# Fitting an antibody to an acidic surface on an AIG2-like protein

How does an antibody grip a surface crowded with glutamates? Covering a carboxylate strips away its water, a cost that salt bridges or hydrogen bonds must repay, while the leucines and aromatic rings nearby offer a different kind of contact. That is the problem posed by this site on a gamma-glutamylcyclotransferase AIG2-like domain-containing protein from Microbacterium. All structures and binding effects here are computed, and none are measured.

Target sequence: MTFPHATVPLFVYGSLRPGMALWGAIAPHVDESRPASVAGRLHWHEGGEWPLLLTGGTDRVRGELLSLRPGDEVNRVIVDEELLYGYDARWLPVATDDGEEHAALVLVWPRETELGPRIAGNDFSGVTRGED

Starting antibody Fv: VH: EVQLQESGPSLVKPSQTLSLTCSVTGDSITIRGWSWIRKFPGNKLEYMGYIGWNGNTNYHPSLKSRISITRDTSKNQYYLQLNSVTTEDTATYYCARPLFLYWGQGTSVTVSS VL: DIVLTQSPATLSVTPGDSVSLSCRASQSIKDTLHWYQQKSHESPRLLIKYTNQLLSGIPSRFSGSGSGTDFTLSINSVETEDFGMYFCQQSGNSPRTFGGGTKLEIK

This is the structural model for those sequences.
């Protein structure tokens, strides 16, 4: 799946969130950021280093819904990095905290392998360092 | 573009510590994980271990007693130390990202008296 | 540790031939099998991730298949640039391990 060439709604729950390690790379291309959630569960990767979102169920994963313009740095971070790491981009319903629902792209982990422990609270921002 | 470059000695004596540096450009080493892999004479590849975005390490069990992977985030570098080397540690050493990785060029290390 | 057994160890072919390289895992790794190419004096290059997902920029003559314990890398109509070493690597069980490689050489 190729990443869209137009402004896209993207739900982020990990390193791409505001204040996280990759935010600076995409922030110049973000028109809007809204607190949001998606149905699913978060796990650490088996090494405990980054979050994996698995779809389904009634639990909610905490994140932000971005309005993200296309660009070379966005393609580098999303296509050349995240999708290479084994995520799939899928359109999923995302609920904003103000009560709206939007279809948005979500980078999901499409398999039950390479999973580490659940991330407490389904919220990566609640963790300052995984093993601190 | 992400680039990785290994540096360090090409010759190390038995029983000494092998120390290598990986310099990373085009990305931050504070994302995901960064690994060391070596290729022995005869084309056998071995995944040695990694250091994660949070500084935690994971090592191949056969190396656990001798290996240390560390980092300096201010220099965007990470390091391999392998203690008590023998001639069986002669290999080309690569730094790499741990999943579908960019690889460095590799640095050849010979362990010999 | 998961042992990956690649066969044959050497495969001699003429450009234009179609070939298959085998990788067998000692226990199921589901789809977590990846293929690398390494040419002389170069670093390994990832060709295929997760069994059958071809990386951007890799020619479409490369494809992957399999699951569980039996995996295949196929090259349809080998070109002269394809000669070199091919390694499989698994990430389904820690520690990550590599196969012993298949050398693809000109006949």
């Amino acid at each position: 799946m190729t990443f869209p060439h137009a402004t896209v709604p993207l739900f982020v729950y990990g390193s791409l969130r505001p204040g996280m390690a990759l935010w600076g790379a995409i922030a110049p291309h973000v028109d809007e950021s809204r607190p949001a959630s998606v149905a699913g569960r978060l796990h650490w990767h088996e090494g405990g280093e980054w979050p994996l979102l698995l779809t389904g169920g009634t639990d909610r994963v905490r994140g932000e819904l971005l309005s993200l313009r296309p660009g070379d740095e966005v393609n580098r971070v999303i296509v050349d990095e995240e999708l290479l790491y084994g995520y799939d981009a899928r359109w999923l319903p995302v609920a904003t905290d103000d009560g709206e629902e939007h279809a948005a792209l979500v980078l999901v982990w499409p398999r039950e392998t390479e999973l580490g422990p659940r991330i407490a609270g389904n919220d990566f921002s609640g963790v300052t360092r995984g093993e601190d | 573009e992400v680039q990785l470059q290994e540096s360090g000695p090409s010759l190390v004596k038995p029983s000494q510590t092998l120390s290598l540096t990986c310099s990373v450009t085009g990305d931050s080493i504070t994302i995901r994980g960064w690994s060391w892999i070596r290729k022995f004479p005869g084309n056998k590849l071995e995944y040695m271990g990694y250091i994660g975005w949070n500084g935690n390490t994971n090592y191949h069990p056969s190396l656990k007693s001798r290996i240390s992977i560390t980092r300096d985030t201010s220099k965007n570098q990470y390091y391999l130390q392998l203690n008590s080397v023998t001639t069986e540690d002669t290999a080309t050493y690569y730094c790499a990202r741990p999943l579908f990785l960019y690889w460095g060029q590799g640095t050849s290390v010979t362990v010999s008296s | 540790d998961i042992v990956l057994t690649q066969s044959p160890a050497t495969l001699s072919v003429t450009p234009g031939d179609s070939v298959s390289l085998s990788c067998r895992a000692s226990q199921s790794i589901k789809d977590t099998l990846h293929w690398y190419q390494q040419k002389s004096h170069e670093s390994p290059r990832l060709l295929i991730k997760y069994t059958n997902q071809l990386l951007s920029g890799i020619p479409s003559r490369f494809s992957g298949s399999g699951s569980g314990t039996d995996f295949t890398l196929s090259i349809n109509s080998v070109e002269t640039e394809d000669f070199g070493m091919y390694f499989c690597q698994q990430s389904g069980n820690s520690p990550r391990t590599f196969g012993g490689g298949t050398k693809l050489e000109i006949k």

Numbering is sequential along each chain. Antibody residues are marked heavy or light, and each variant is made from the incumbent, the best design so far.

## Heavy Arg32Tyr, light Lys30Asn and light Lys49Phe

Following these substitutions, how does predicted binding compare with the starting design? It is far worse. Heavy Arg32 normally forms a salt bridge with target Glu82, light Lys30 rests against target Thr113, and light Lys49 hydrogen-bonds to the backbone of target Leu83 and Leu84. The variant has no reliable pose. Removing so much positive charge plausibly hurts on an acidic surface.

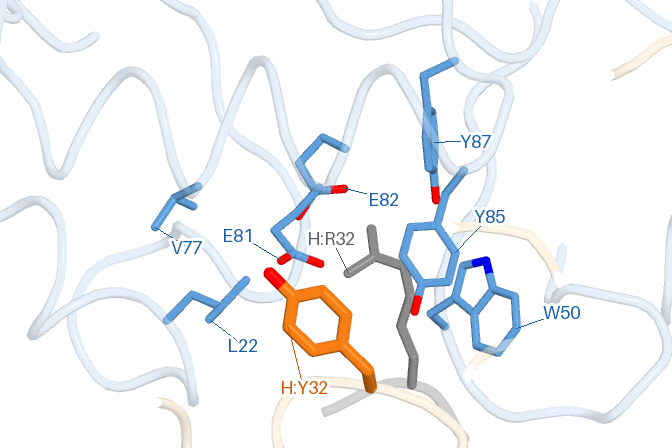
Heavy Arg32Tyr overlaid on the earlier pose, with the old side chain gray, the new one orange, and target residues including Glu82 and Tyr85 blue. Here and below, any dashes link polar atoms that lie close in one sampled model; the text goes by what most predictions agree on, which may be fewer bonds.

## Heavy Asn54Leu and heavy Leu99Arg

Does this variant retain less predicted affinity than the incumbent? Yes, far less, and its placement is uncertain. Leucine cannot reproduce the hydrogen bond from heavy Asn54 to the target Gly48 backbone, and arginine puts a charge where heavy Leu99 lies against target Tyr85. Either could be responsible.

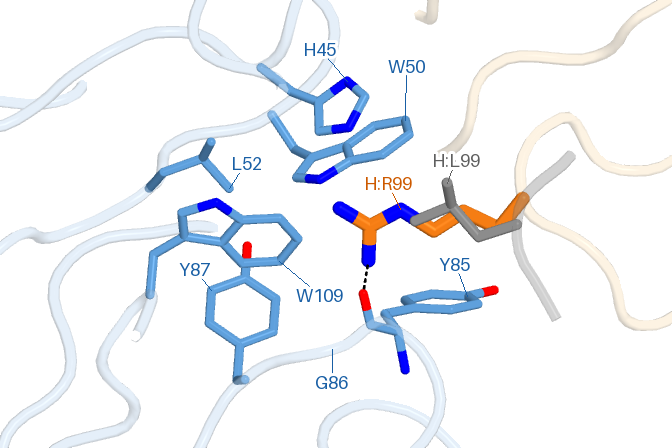
Heavy Leu99Arg near target His45, Trp50 and Tyr85.

## Heavy Ile31Arg and light Gly92Glu

Does this pair weaken or strengthen the modelled grip? It strengthens it, and the variant becomes the incumbent. In CDR-H1, heavy Arg31 keeps isoleucine's contact with target Leu22, reaches Ala25 and forms a salt bridge with Glu73, despite the like charge of target Arg76 nearby. In CDR-L3, light Glu92 hydrogen-bonds to the target Glu114 backbone, where glycine had no lasting contact.

Light Lys30 also gains a hydrogen bond to the target Glu112 backbone, and light Ser94 one to target Glu46. These polar links probably help, though the credit cannot be divided between the substitutions.

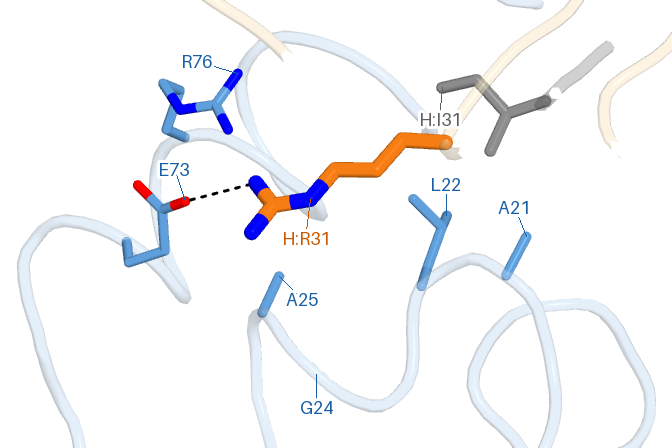
Heavy Ile31Arg with target Leu22, Ala25, Glu73 and Arg76.

## Heavy Asp27Glu, heavy Tyr50Trp and heavy Pro98Lys

This variant is claimed to bind better than the incumbent: do the predictions agree? No, it binds far worse, with no dependable pose. In the incumbent, heavy Asp27 pairs with target Arg76, while heavy Tyr50 grazes target Gly47 and Gly48, and heavy Pro98 grazes target Tyr85. Longer side chains may fit poorly, or losing proline may loosen CDR-H3.

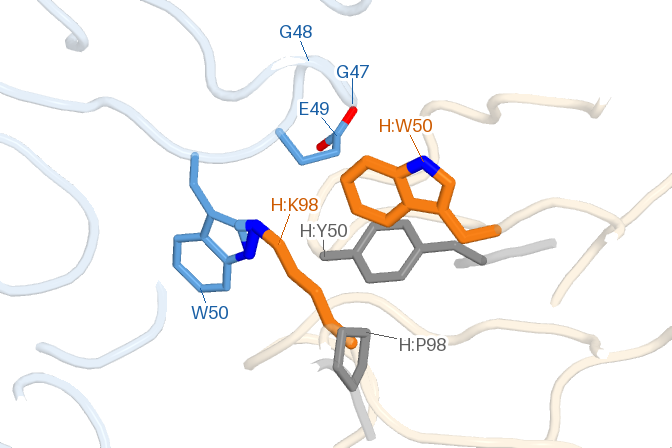
Heavy Tyr50Trp and Pro98Lys, with target Gly47, Gly48, Glu49 and Trp50.

## Heavy Tyr50His and light Tyr50Leu

If the binder carried these substitutions, would predicted binding get stronger? No, it would weaken greatly, leaving the pose unresolved. Heavy Tyr50 makes little contact, but light Tyr50 in CDR-L2 lies against target Arg111 and hydrogen-bonds to Glu114. Leucine has neither ring nor hydroxyl, which makes the light substitution the likelier cause.

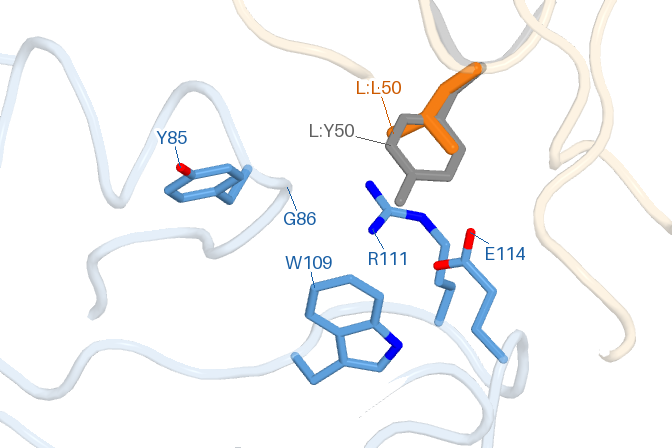
Light Tyr50Leu overlaid on the earlier pose, near target Arg111 and Glu114.

## Heavy Trp53Phe and light Asp31Trp

How would predicted binding shift with this pair? It would likely weaken sharply, and no trustworthy pose emerges. Heavy Trp53 in CDR-H2 contacts target Ala21 and Phe124 and hydrogen-bonds to the Glu49 backbone, a bond that phenylalanine's ring cannot donate. Light Asp31 only brushes target Arg111 and Thr113, but tryptophan there may be too bulky.

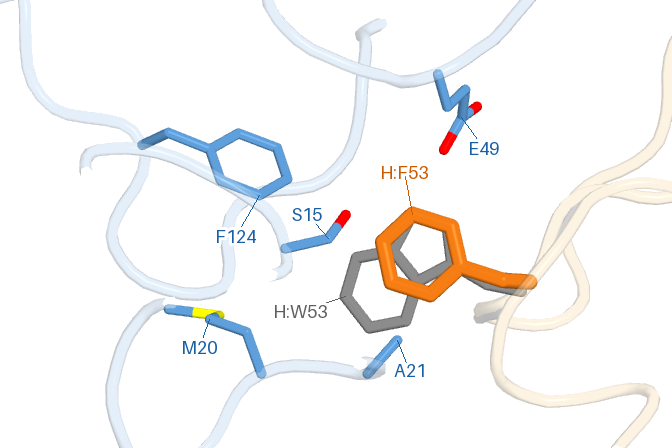
Heavy Trp53Phe overlaid on the earlier pose, near target Ala21, Glu49 and Phe124.

## Heavy Arg97Glu

Following heavy Arg97Glu, how does modelled binding compare with the incumbent? It is far worse. This CDR-H3 arginine forms a salt bridge with target Glu81 and a hydrogen bond with Tyr85. The variant cannot be placed reliably, probably because glutamate turns attraction into repulsion. Here the loss belongs to a single substitution.

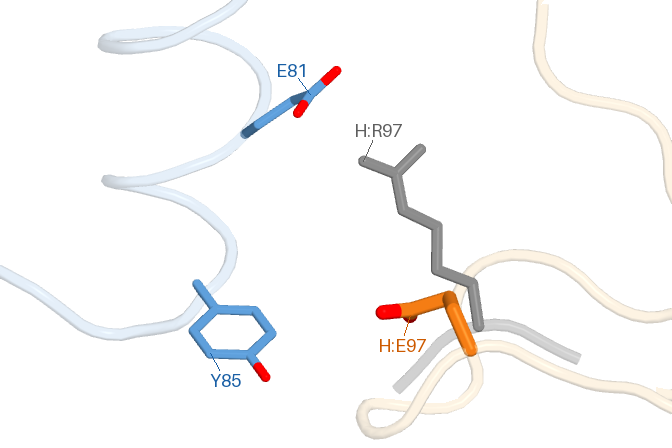
Heavy Arg97Glu beside target Glu81 and Tyr85.

## Light Ser91Ile and light Ser94Phe

Does this variant retain less computed affinity? Yes, much less, with no convincing pose. In CDR-L3, light Ser91 hydrogen-bonds to target Glu114 and light Ser94 to target Glu46. Small hydroxyls suit carboxylates, whereas bulky nonpolar replacements would likely crowd them and offer no side-chain bond in return.

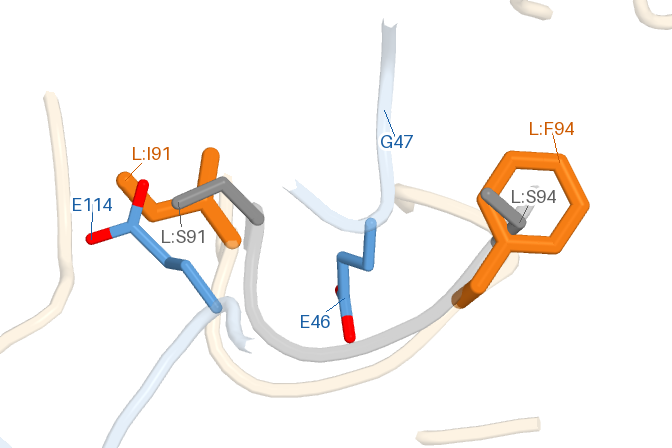
Light Ser91Ile and Ser94Phe with target Glu46, Gly47 and Glu114.

## Heavy Arg32Tyr and light Lys49Ala

Does this pair weaken or strengthen the predicted grip? It weakens it severely, and the pose becomes uncertain. Heavy Arg32 now bridges both target Glu81 and Glu82, which neutral tyrosine cannot do. Alanine cannot reach the target backbone that light Lys49 binds from the framework. Both positions again change together, so their effects remain entangled.

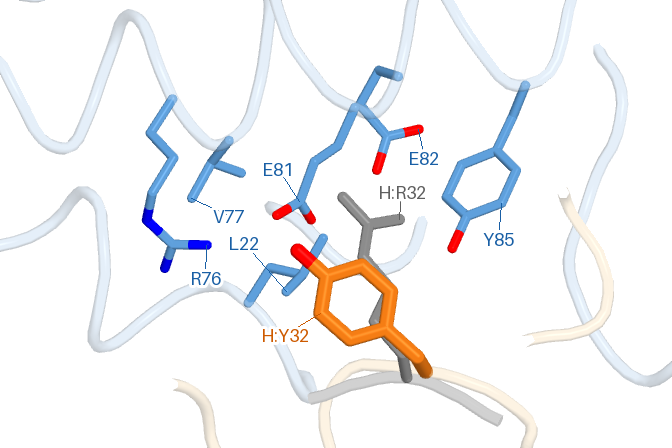
Heavy Arg32Tyr overlaid on the earlier pose, near target Glu81, Glu82 and Tyr85.

## Heavy Arg32Val, heavy Tyr50Leu and heavy Asn56Tyr

Suppose this variant is called the better binder: do the predictions agree? No, it fares far worse and has no settled pose. Heavy Tyr50 and Asn56 merely skim the target, the latter at Glu49 and Thr128. Valine gives up the salt bridges of heavy Arg32, the likeliest explanation, though that substitution is not isolated.

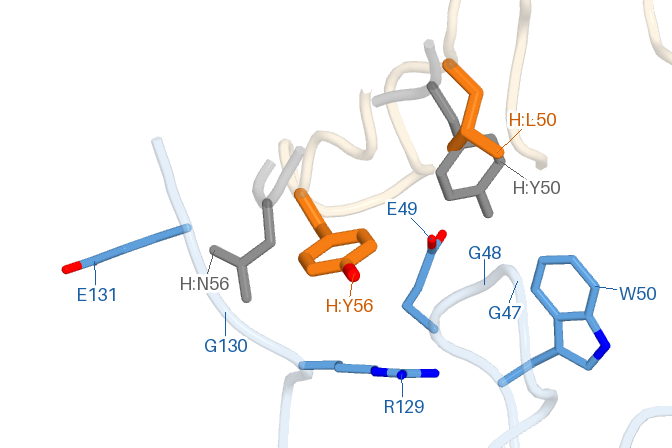
Heavy Asn56Tyr and Tyr50Leu near target Gly47, Gly48 and Glu49.

## Light Thr32Ala

If the binder carried light Thr32Ala, would predicted binding get stronger? Yes, and this variant becomes the incumbent. Threonine in CDR-L1 presses against target Thr113 and Glu114, while alanine hardly meets them, and neighbouring light Asp31 gains a hydrogen bond to target Thr113. A smaller side chain may let the loop settle more comfortably, so less contact need not be a loss.

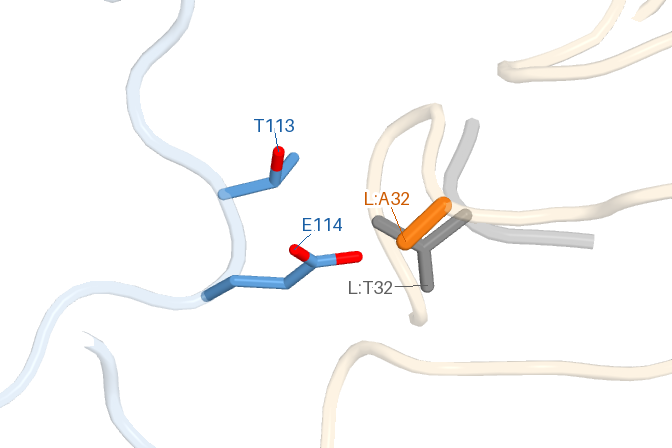
Light Thr32Ala beside target Thr113 and Glu114.

## Heavy Leu99Trp, heavy Leu101Ile and light Asp31Glu

How would modelled binding shift with these substitutions? It would probably strengthen, and they are all carried into the new incumbent. In CDR-H3, heavy Trp99 extends leucine's contact with target Tyr85 to His45 and Trp50, and heavy Ile101 keeps target Leu84 while adding Tyr85. Heavy Arg32 also settles against target Glu81.

Light Glu31 lies against target Arg111 and Thr113 but loses aspartate's salt bridge and hydrogen bond to them. Fuller coverage of the aromatic patch plausibly outweighs that loss.

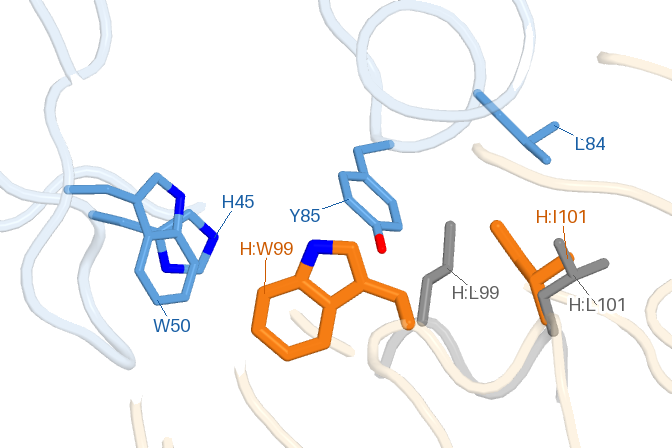
Heavy Leu99Trp and Leu101Ile with target His45, Trp50, Leu84 and Tyr85.

## Heavy Trp99Ala, light Glu31Asp and light Glu92Val

Following these substitutions, how does predicted binding compare with the incumbent? It is far worse. Heavy Ala99 keeps only target Tyr85, light Asp31 scarcely reaches target Arg111, and light Val92 trades the bond to the target Glu114 backbone for contact with Thr113.

Heavy Tyr50 and Trp53 gain some packing, but heavy Ile101 leaves target Tyr85, and heavy Asn56 and light Lys30 lose hydrogen bonds to target Glu49 and Glu112, respectively. Vacating the aromatic patch probably contributes, though it is not tested alone.

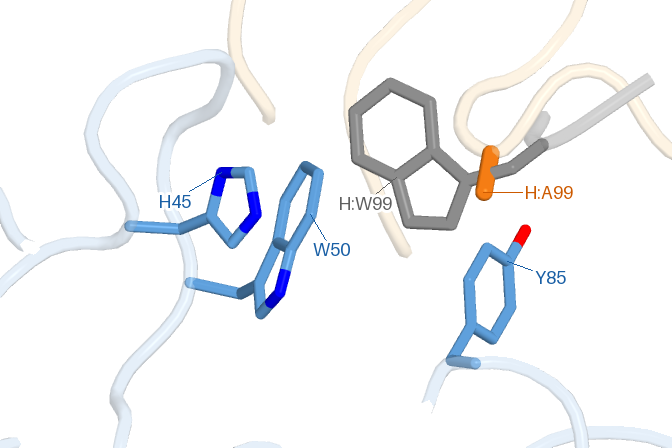
Heavy Trp99Ala with target His45, Trp50 and Tyr85.

## Light Glu31Asp and light Tyr50Arg

Does this variant retain less predicted affinity? Yes, far less, without a credible pose. Light Tyr50 sits against target Trp109, Arg111 and Glu114, hydrogen-bonding to the last. Arginine there would lose the ring and face the positive charge of target Arg111. Earlier incumbents carry light Asp31, so suspicion falls mainly on the arginine.

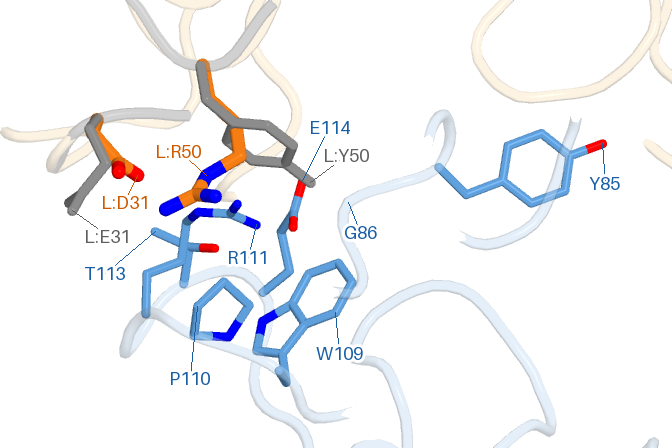
Light Tyr50Arg and Glu31Asp overlaid on the earlier pose, near target Trp109, Arg111 and Glu114.

## Heavy Trp53Tyr

Does heavy Trp53Tyr weaken or strengthen the predicted grip? Neither: it is essentially unchanged, and the incumbent stays. Tyrosine keeps the contact with target Ala21 and the hydrogen bond to the Glu49 backbone. It also packs against that glutamate, while heavy Arg32 loses its packing on target Glu81. An aromatic ring with a hydrogen-bond donor seems sufficient.

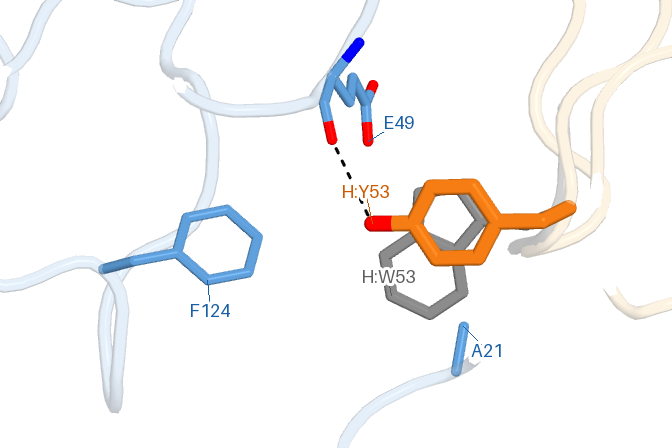
Heavy Trp53Tyr with target Ala21, Glu49 and Phe124.

## What this target asks of a binder

The best design carries heavy Ile31Arg, Leu99Trp and Leu101Ile with light Asp31Glu, Thr32Ala and Gly92Glu. It is predicted to bind far better than the start, with a confidently modelled interface.

Final sequence: VH: EVQLQESGPSLVKPSQTLSLTCSVTGDSITRRGWSWIRKFPGNKLEYMGYIGWNGNTNYHPSLKSRISITRDTSKNQYYLQLNSVTTEDTATYYCARPWFIYWGQGTSVTVSS VL: DIVLTQSPATLSVTPGDSVSLSCRASQSIKEALHWYQQKSHESPRLLIKYTNQLLSGIPSRFSGSGSGTDFTLSINSVETEDFGMYFCQQSENSPRTFGGGTKLEIK

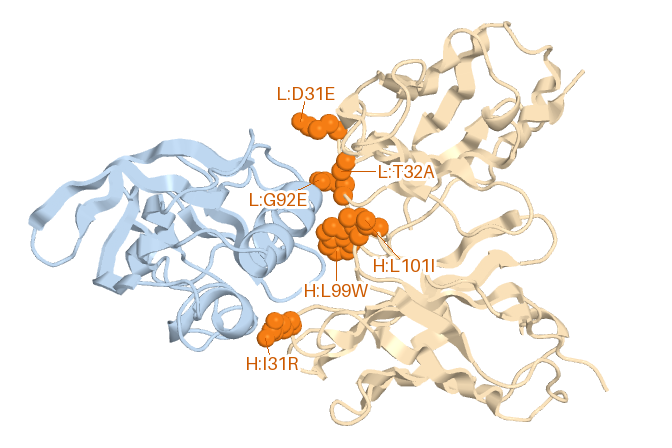
The final complex, with the target pale blue, the binder pale orange and side chains that differ from the start as orange spheres.

The predictions favor arginines facing the target's glutamates: heavy 31 at Glu73, heavy 32 at Glu81 and Glu82, heavy 97 at Glu81, and the untested light 96 at Glu46. They favor tryptophan at heavy 99 against target His45, Trp50 and Tyr85, with isoleucine at heavy 101 covering target Leu84.

Around these, the preferred design keeps tryptophan or tyrosine at heavy 53, lysine at light 49, tyrosine at light 50 and a small alanine at light 32. Serines at light 91 and 94 and glutamate at light 92 supply hydrogen bonds to target Glu114 and Glu46.

The predictions disfavor reversing the charge at heavy 97. Variants that replace hydrogen-bonding residues with nonpolar ones, or put arginine at heavy 99 or light 50, also fare badly, though that evidence comes from combined substitutions. Positive charge appears useful where it meets a glutamate, and aromatic bulk where it meets the target's own rings.